Engineer: The site on this HTH tetR-type domain-containing protein from Actinomycetes mixes greasy side chains with charged ones. How does an 83-residue helical minibinder cover the first kind while accommodating the second?

The target is: MPAKSKDSRPGGRSARVRAAVHRATVDLVQEVGAEKVTIPVVARRAGVNPSSLYRRWGTISALLADVAAQRQDEGAPELLGDLRKDLERAAVWTLTDLSQPGGVAFFRAEVAPDVDERRAGLRECLERVSTRFHAALEAAERRGESAPPLERVLDRVVAPLYFRVVFSIPETNEEYARGLVAELCDSGYGAASRPGRD

The starting binder is: NKIAEELKEEMIELYYEMRALGASSRLKFEAMEIYFEIISLIEAAEEAGGEDSLEKMEEYAKELREKIKEVREDVKKEARARQ

Structure prediction before any mutation:
């Protein structure tokens, strides 16, 4: 049996291998596109044995999703304490991250079919995407402010941004993202309003 | 592969229908999942050379067309429920 992760502290051998694999994966995605990045190719670039990658991640889709999660954690904007501004910054960041080279590829990796867990990938992606929006909403509630339910933010802001970038709709820019937030905030949160524009 | 490209065009048509009817985030994300499956089918067709692989891809494409149909109907149901 291999040694257990008794040395799981930051900077251990397992963490160094993960960092090297992540670096290689990001570089390869930018060089050849996520659809051509495979476990053997990543392993060769990272200087590690492919069996280690298969053991740890299992599939290239799982590795890409792990990389996508790390990229999102590293780029999160800090909350300013004003709900509208916090939602706008989250929306602009989401658009910017998704529009960069590799952004759609990482989203696609998170929702890619897994024969036994197809819907789990989508749910995990939705949870990850919603985290910064949820944090802004919770902070507003702690301040005693009125805030929309998370589902409405997903419906009116997040999903439209993803949809337009994935389908390459023109003029999906920062002004558009801020406009979605403005429409959401101006609707009065609890009142019925027209669906957001995609 | 012609079938997969036709499915791509069907998804673009679905996008505009969803935009016009104001589809929910659940349906939008479901549509994007189907679109990525279509892109995967195109990529597999470009790399595959076997006839058995093409038959499986055609069957998968038919399954994807049915999913598009279901999403389109669900979009219409949502729109009617808002009336």
């Amino acid at each position: 049996m291999p040694a257990k992760s008794k040395d799981s502290r930051p900077g251990g051998r397992s963490a160094r291998v993960r960092a090297a694999v992540h670096r290689a994966t990001v570089d390869l995605v930018q060089e050849v596109g996520a659809e051509k990045v495979t476990i053997p190719v990543v392993a060769r670039r990272a200087g590690v044995n492919p069996s280690s990658l298969y053991r740890r991640w299992g599939t290239i889709s799982a590795l890409l999703a792990d990389v996508a999660a790390q990229r999102q954690d590293e780029g999160a904007p800090e909350l300013l304490g004003d709900l509208r501004k916090d939602l706008e910054r989250a929306a602009v960041w989401t658009l910017t991250d998704l529009s960069q080279p590799g952004g759609v590829a990482f989203f696609r990796a998170e929702v890619a079919p897994d024969v036994d867990e197809r819907r789990a990938g989508l749910r995990e992606c939705l949870e990850r995407v919603s985290t910064r929006f949820h944090a802004a909403l919770e902070a507003a509630e702690r301040r005693g402010e009125s805030a929309p339910p998370l589902e409405r933010v997903l419906d009116r802001v997040v999903a439209p941004l993803y949809f337009r970038v994935v389908f390459s709709i023109p003029e999906t820019n920062e002004e558009y993202a801020r406009g979605l937030v403005a429409e959401l905030c101006d609707s009065g949160y609890g009142a019925a309003s027209r669906p957001g524009r995609d | 592969n012609k079938i997969a490209e036709e499915l791509k065009e069907e998804m673009i048509e679905l996008y505009y229908e969803m935009r016009a009817l104001g589809a929910s985030s659940r349906l939008k994300f479901e549509a994007m999942e189907i679109y990525f499956e279509i892109i995967s089918l195109i990529e597999a067709a470009e790399e595959a050379g076997g006839e058995d692989s093409l038959e499986k891809m055609e069957e998968y494409a038919k399954e994807l067309r049915e999913k598009i149909k279901e999403v389109r109907e669900d979009v219409k149901k949502e729109a009617r429920a808002r009336q």

Analyst: Every structure and outcome here is a computer prediction, with nothing measured.

Engineer: Binder Phe36, on helix 2, sits against target Val104, Phe107, Arg108, Val111 and Val166. Would F36S lose grip?

Analyst: Yes, its predicted grip loosens greatly, and no reliable pose emerges. Serine probably leaves that largely nonpolar pocket empty.

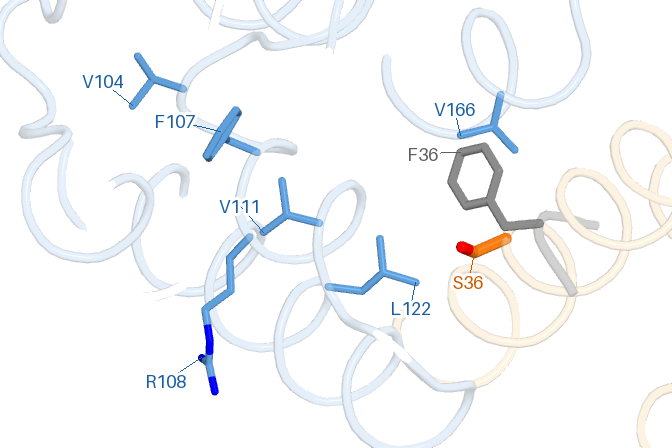
F36S beside target Val104, Phe107, Arg108 and Val111, with the old side chain gray, the new one orange and target residues blue. Each close-up shows one of several predicted models, with close polar atoms joined by dashes; the text goes by what most predictions agree on, which may be fewer bonds.

Engineer: Binder Gly22, in a loop, has no lasting target contact. Estimate whether G22L improves, impairs or maintains binding.

Analyst: It likely impairs it severely, with no dependable placement predicted. Lost contacts don't explain this; perhaps a greasy side chain suits the loop poorly.

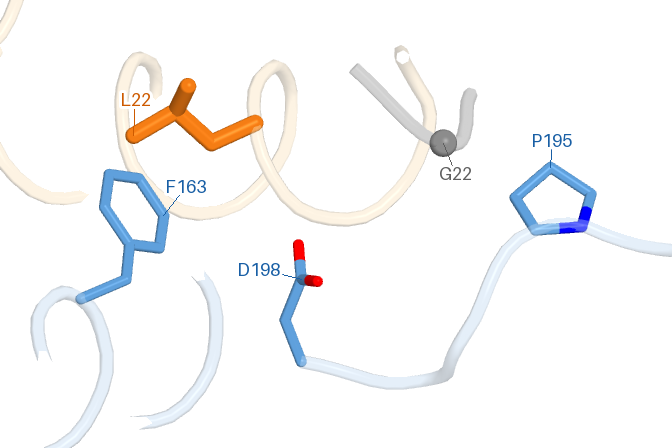
G22L laid onto the earlier pose, near target Phe163, Pro195 and Asp198.

Engineer: With F36W, back in the pocket by target Phe107, is binding tightened or loosened?

Analyst: Much loosened, by the look of the prediction, and the pose is uncertain. Tryptophan is aromatic but may be too bulky.

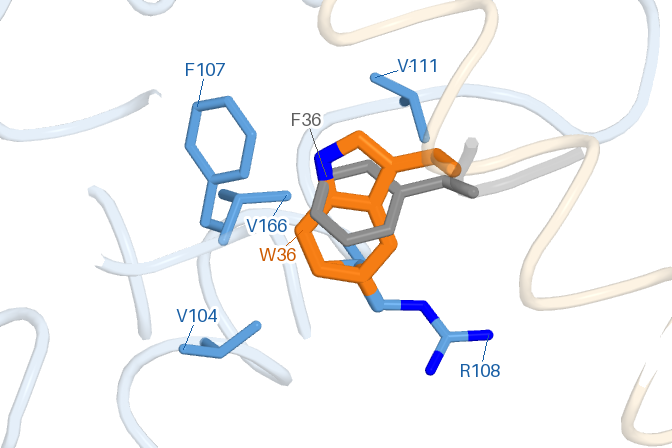
F36W among target Val104, Phe107, Arg108, Val111 and Val166.

Engineer: Binder Tyr15, on helix 1, touches target Phe163, Phe167 and Ile169. Binder Phe29, on helix 2, touches target Phe107, Leu122, Leu126, Ala159 and Tyr162. Would Y15I/F29R lose grip?

Analyst: Yes, the modelled grip loosens and the pose changes. Ile15 still meets target Phe163 and Phe167, but Arg29 finds no stable partner. Charge probably suits that greasy pocket badly, though either edit could contribute.

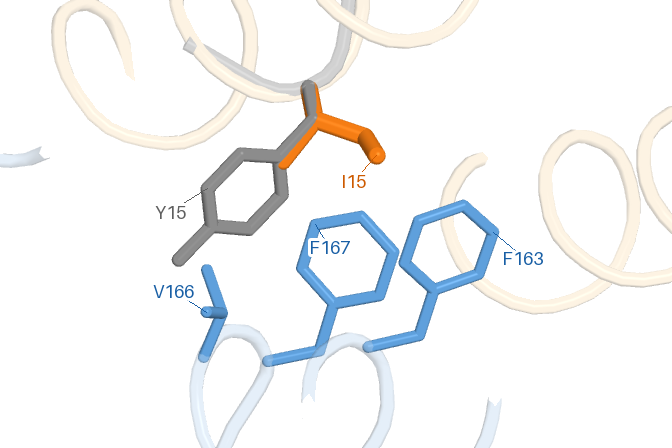
Y15I near target Phe163, Val166 and Phe167, with the old binder laid onto the new pose.

Engineer: Binder Glu33, on helix 2, grazes target Val111, Arg118 and Leu122. What is your estimate for E33I/F36Y, which also alters the pocket-filling Phe36?

Analyst: Predicted binding is heavily impaired, without a clear pose. Burying tyrosine's hydroxyl could be costly, but the two effects aren't separated.

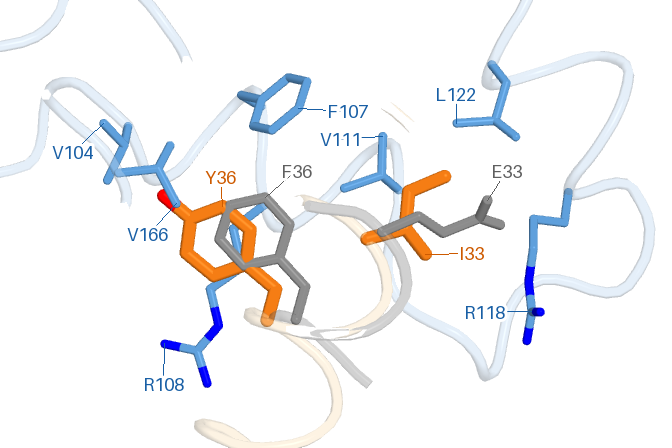
E33I/F36Y near target Phe107, Arg108, Val111, Arg118 and Leu122.

Engineer: Y15R/F29G replaces the binder's rings facing target Phe163 and Tyr162, respectively. Tightened or loosened?

Analyst: Sharply loosened in the prediction, with no trustworthy arrangement. Glycine presumably empties Phe29's pocket, while arginine might repel target Arg164.

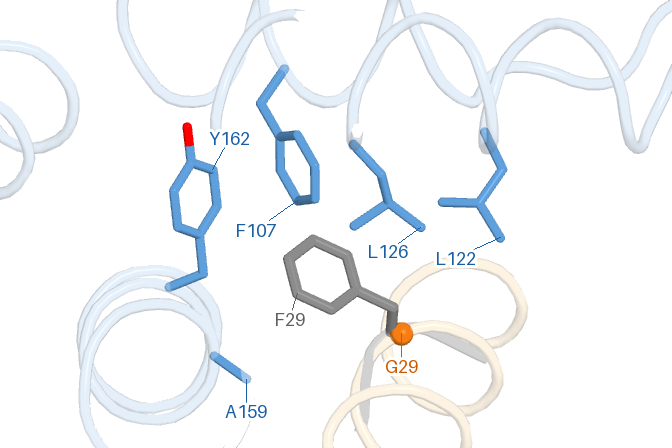
F29G laid onto the earlier pose, among target Phe107, Leu122, Leu126 and Tyr162.

Engineer: Binder Met11, on helix 1, rests on target Phe167, and binder Ala31, on helix 2, brushes target Phe163. Would M11V/A31W weaken the hold?

Analyst: Yes, the expected hold is far weaker, and the pose is unresolved. Tryptophan may crowd the interface, or valine may lack methionine's reach.

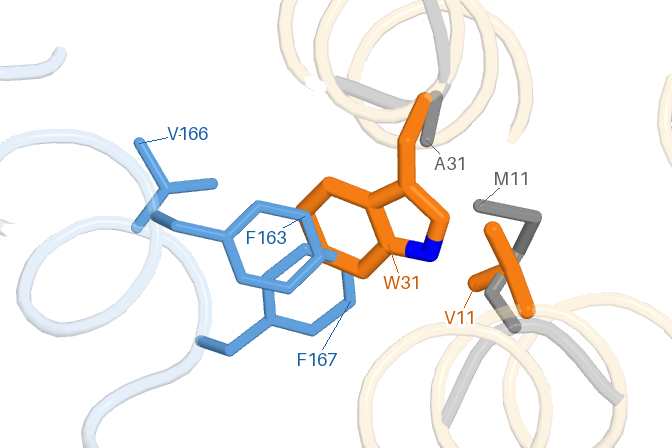
M11V/A31W laid onto the earlier pose, near target Phe163, Val166 and Phe167.

Engineer: Estimate the effect of Y15M/F36Y, which changes the binder's contacts with target Ile169 and Val104, among others.

Analyst: Likely a large impairment, with no convincing complex predicted. Both variants carrying Tyr36 fare badly, which casts suspicion on the hydroxyl without isolating it.

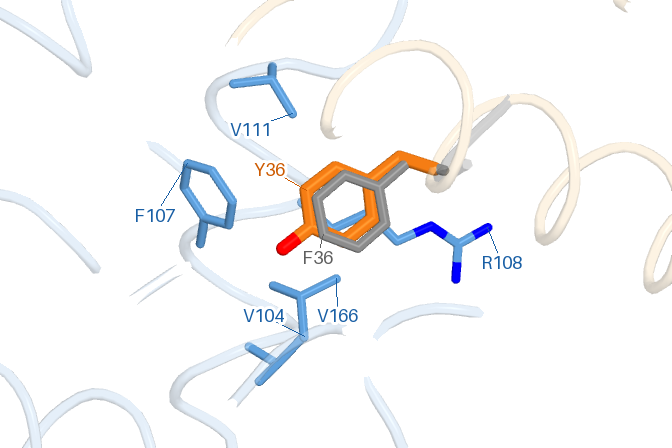
F36Y laid onto the earlier pose, among target Val104, Phe107, Arg108 and Val111.

Engineer: Binder Met32, on helix 2, lies against target Phe107, Tyr162, Phe163 and Val166. With G22E/M32I, which also replaces the loop glycine, is binding tightened or loosened?

Analyst: Tightened, according to the prediction, so this becomes the current lead. Ile32 keeps the same partners, and Glu22 just reaches target Arg156. Binder Lys28, Ala31 and Glu33 now settle against target Pro160, Phe163 and Leu122, respectively. A less flexible hydrophobe, charge attraction, or both may help.

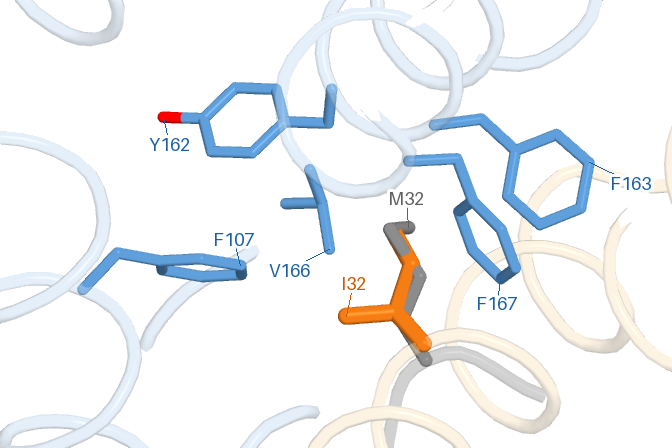
M32I among target Phe107, Tyr162, Phe163 and Val166.

Engineer: Binder Tyr15 now touches target Phe163 and Ile169 and hydrogen-bonds to Arg164, while binder Phe29 keeps its pocket. Would Y15F/F29P lose grip?

Analyst: Yes, the computed grip falls steeply, leaving no credible pose. Proline probably disturbs helix 2 as well as removing a ring, and Phe15 cannot make that hydrogen bond.

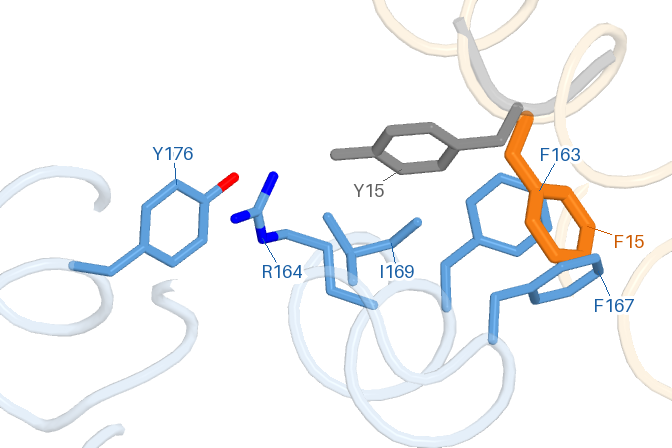
Y15F laid onto the earlier pose, near target Phe163, Arg164 and Ile169.

Engineer: Y15D/E33I replaces that same tyrosine and the glutamate resting on target Leu122. Does it improve, impair or maintain binding?

Analyst: It greatly improves predicted binding, and both edits join the current lead. Asp15 touches target Phe163 and Ile169, while Ile33 meets target Val111 and Arg119. Binder Glu47 gains a salt bridge to target Lys36, although binder Ala31, Tyr35 and Ile39 each lose some packing. Isoleucine may extend the nonpolar seal, and aspartate may suit the nearby target Arg164; neither earns sole credit.

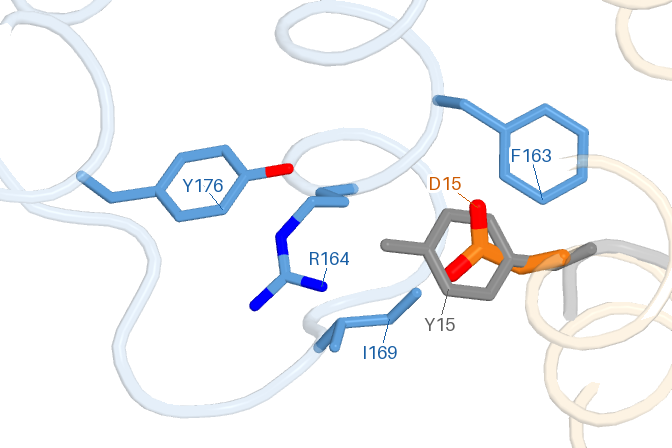
Y15D near target Phe163, Arg164, Ile169 and Tyr176.

Engineer: I33D/E47D alters those helix 2 contacts with target Val111, Arg119 and Lys36. Tighter or looser?

Analyst: Far looser, as modelled. Asp33 forms salt bridges with target Arg118 and Arg119 and touches Leu122, but binder Asp47 loses the lysine and binder Phe29 loses target Phe107. The new ion pairs apparently cannot repay those losses.

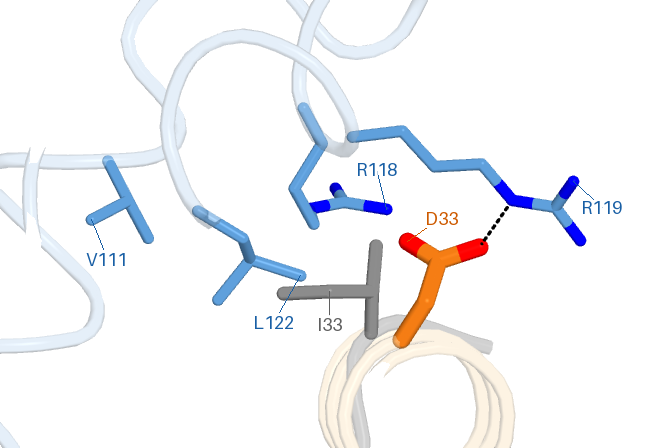
I33D near target Val111, Arg118, Arg119 and Leu122.

Engineer: If E47F alone replaced the partner of target Lys36, would the binder lose grip?

Analyst: Yes, a great deal, the prediction says. Phe47 makes no persistent contact, although binder Tyr35 regains target Val166. Together with the aspartate variant, this suggests the position needs both negative charge and reach.

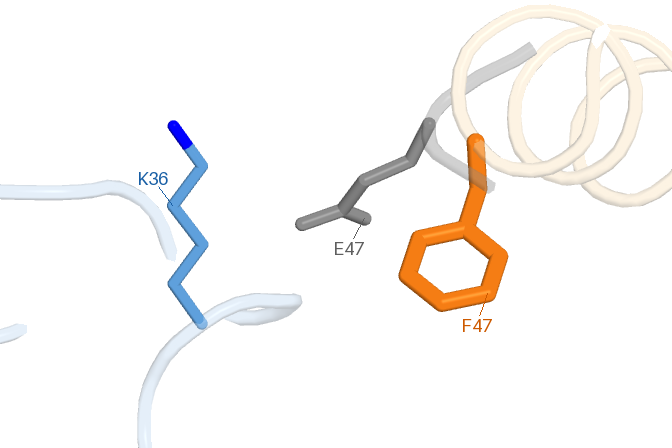
E47F with target Lys36.

Engineer: Binder Arg19, on helix 1, lies near the like-charged target Arg164. Binder Ser25, starting helix 2, touches target Leu154 and hydrogen-bonds to Asp155. What do you estimate for R19H/S25D?

Analyst: Expected binding is badly impaired, with no settled pose. Asp25 would face another carboxylate, plausibly outweighing any relief from removing the arginine.

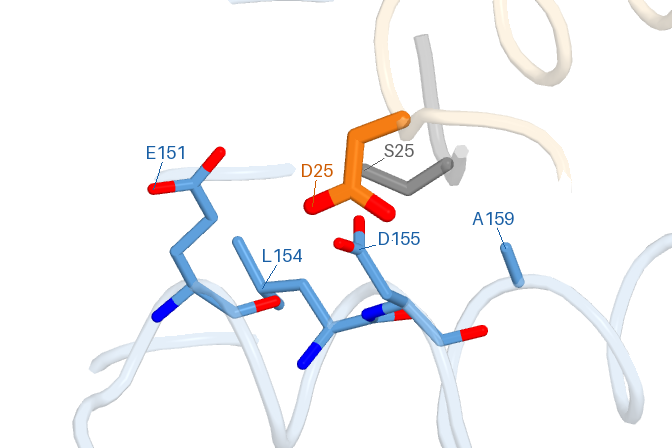
S25D laid onto the earlier pose, near target Glu151, Leu154 and Asp155.

Engineer: Binder Ser24, in the loop, skims target Asp155, and binder Ile32 sits on target Tyr162, Phe163 and Val166. Does S24K/I32K tighten or loosen binding?

Analyst: It loosens modelled binding drastically, and placement is unreliable. Burying Lys32's charge is the likelier cause, though Lys24 may contribute.

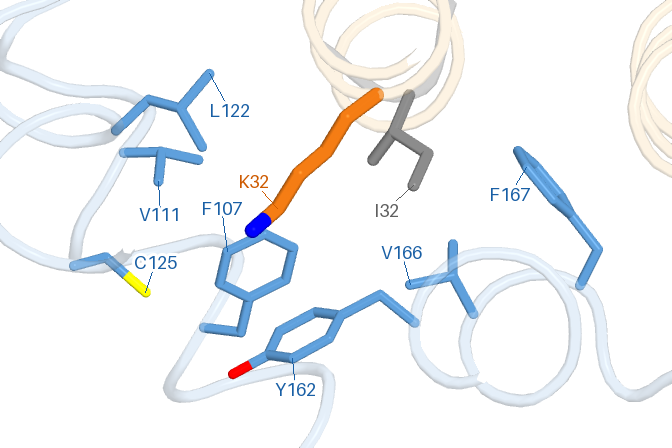
I32K laid onto the earlier pose, near target Phe107, Tyr162 and Val166.

Engineer: Binder Lys28, on helix 2, leans on target Ala159 and Pro160. Would K28Q lose grip?

Analyst: No, its predicted grip tightens, and the edit is kept. Gln28 retains both contacts and hydrogen-bonds to the backbone of target Asp155. Binder Ile12, Asp15 and Arg19 gain packing against target Pro170, Arg164 and Pro160, respectively. A neutral amide probably tolerates this sheltered spot better than a charge.

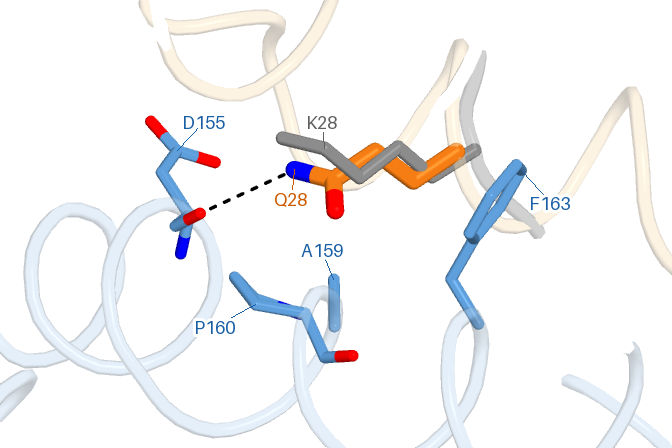
K28Q near target Asp155, Ala159, Pro160 and Phe163.

Engineer: Which design comes out best overall?

Analyst: The one carrying Y15D/G22E/K28Q/M32I/E33I. It is predicted to bind far better than the start, with a confidently modelled interface.

Its sequence is: NKIAEELKEEMIELDYEMRALEASSRLQFEAIIIYFEIISLIEAAEEAGGEDSLEKMEEYAKELREKIKEVREDVKKEARARQ

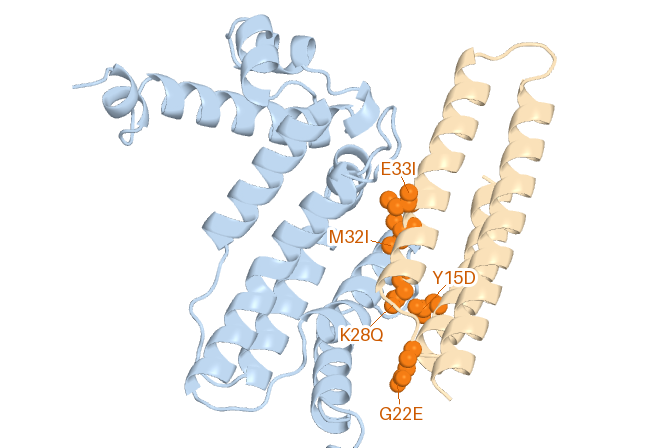
The final complex, with the target pale blue, the binder pale orange and side chains that differ from the start as orange spheres.

Engineer: So what does this target want from a binder?

Analyst: The predictions favor a nonpolar face on helix 2. Binder Phe29 and Phe36 fill pockets around target Phe107, with binder Ile32 and Ile33 alongside. From helix 1, Met11, Leu14 and Met18 cover target Phe163.

Around that core, they favor matched polar partners. In the final model, binder Asp15, Glu22, Glu43 and Glu47 form salt bridges with target Arg164, Arg156, Arg108 and Lys36, respectively, though only Glu47 is tested by replacing it alone. The binder's neutral Ser25 and Gln28 hydrogen-bond to target Asp155.

The clearest things to avoid are shrinking or enlarging binder Phe36, leucine at 22 and phenylalanine at 47. Paired edits also argue, less directly, against removing the ring at 29, putting charge at 32 or 33, shortening the acid at 47, and placing an acid at 25 opposite the target's own.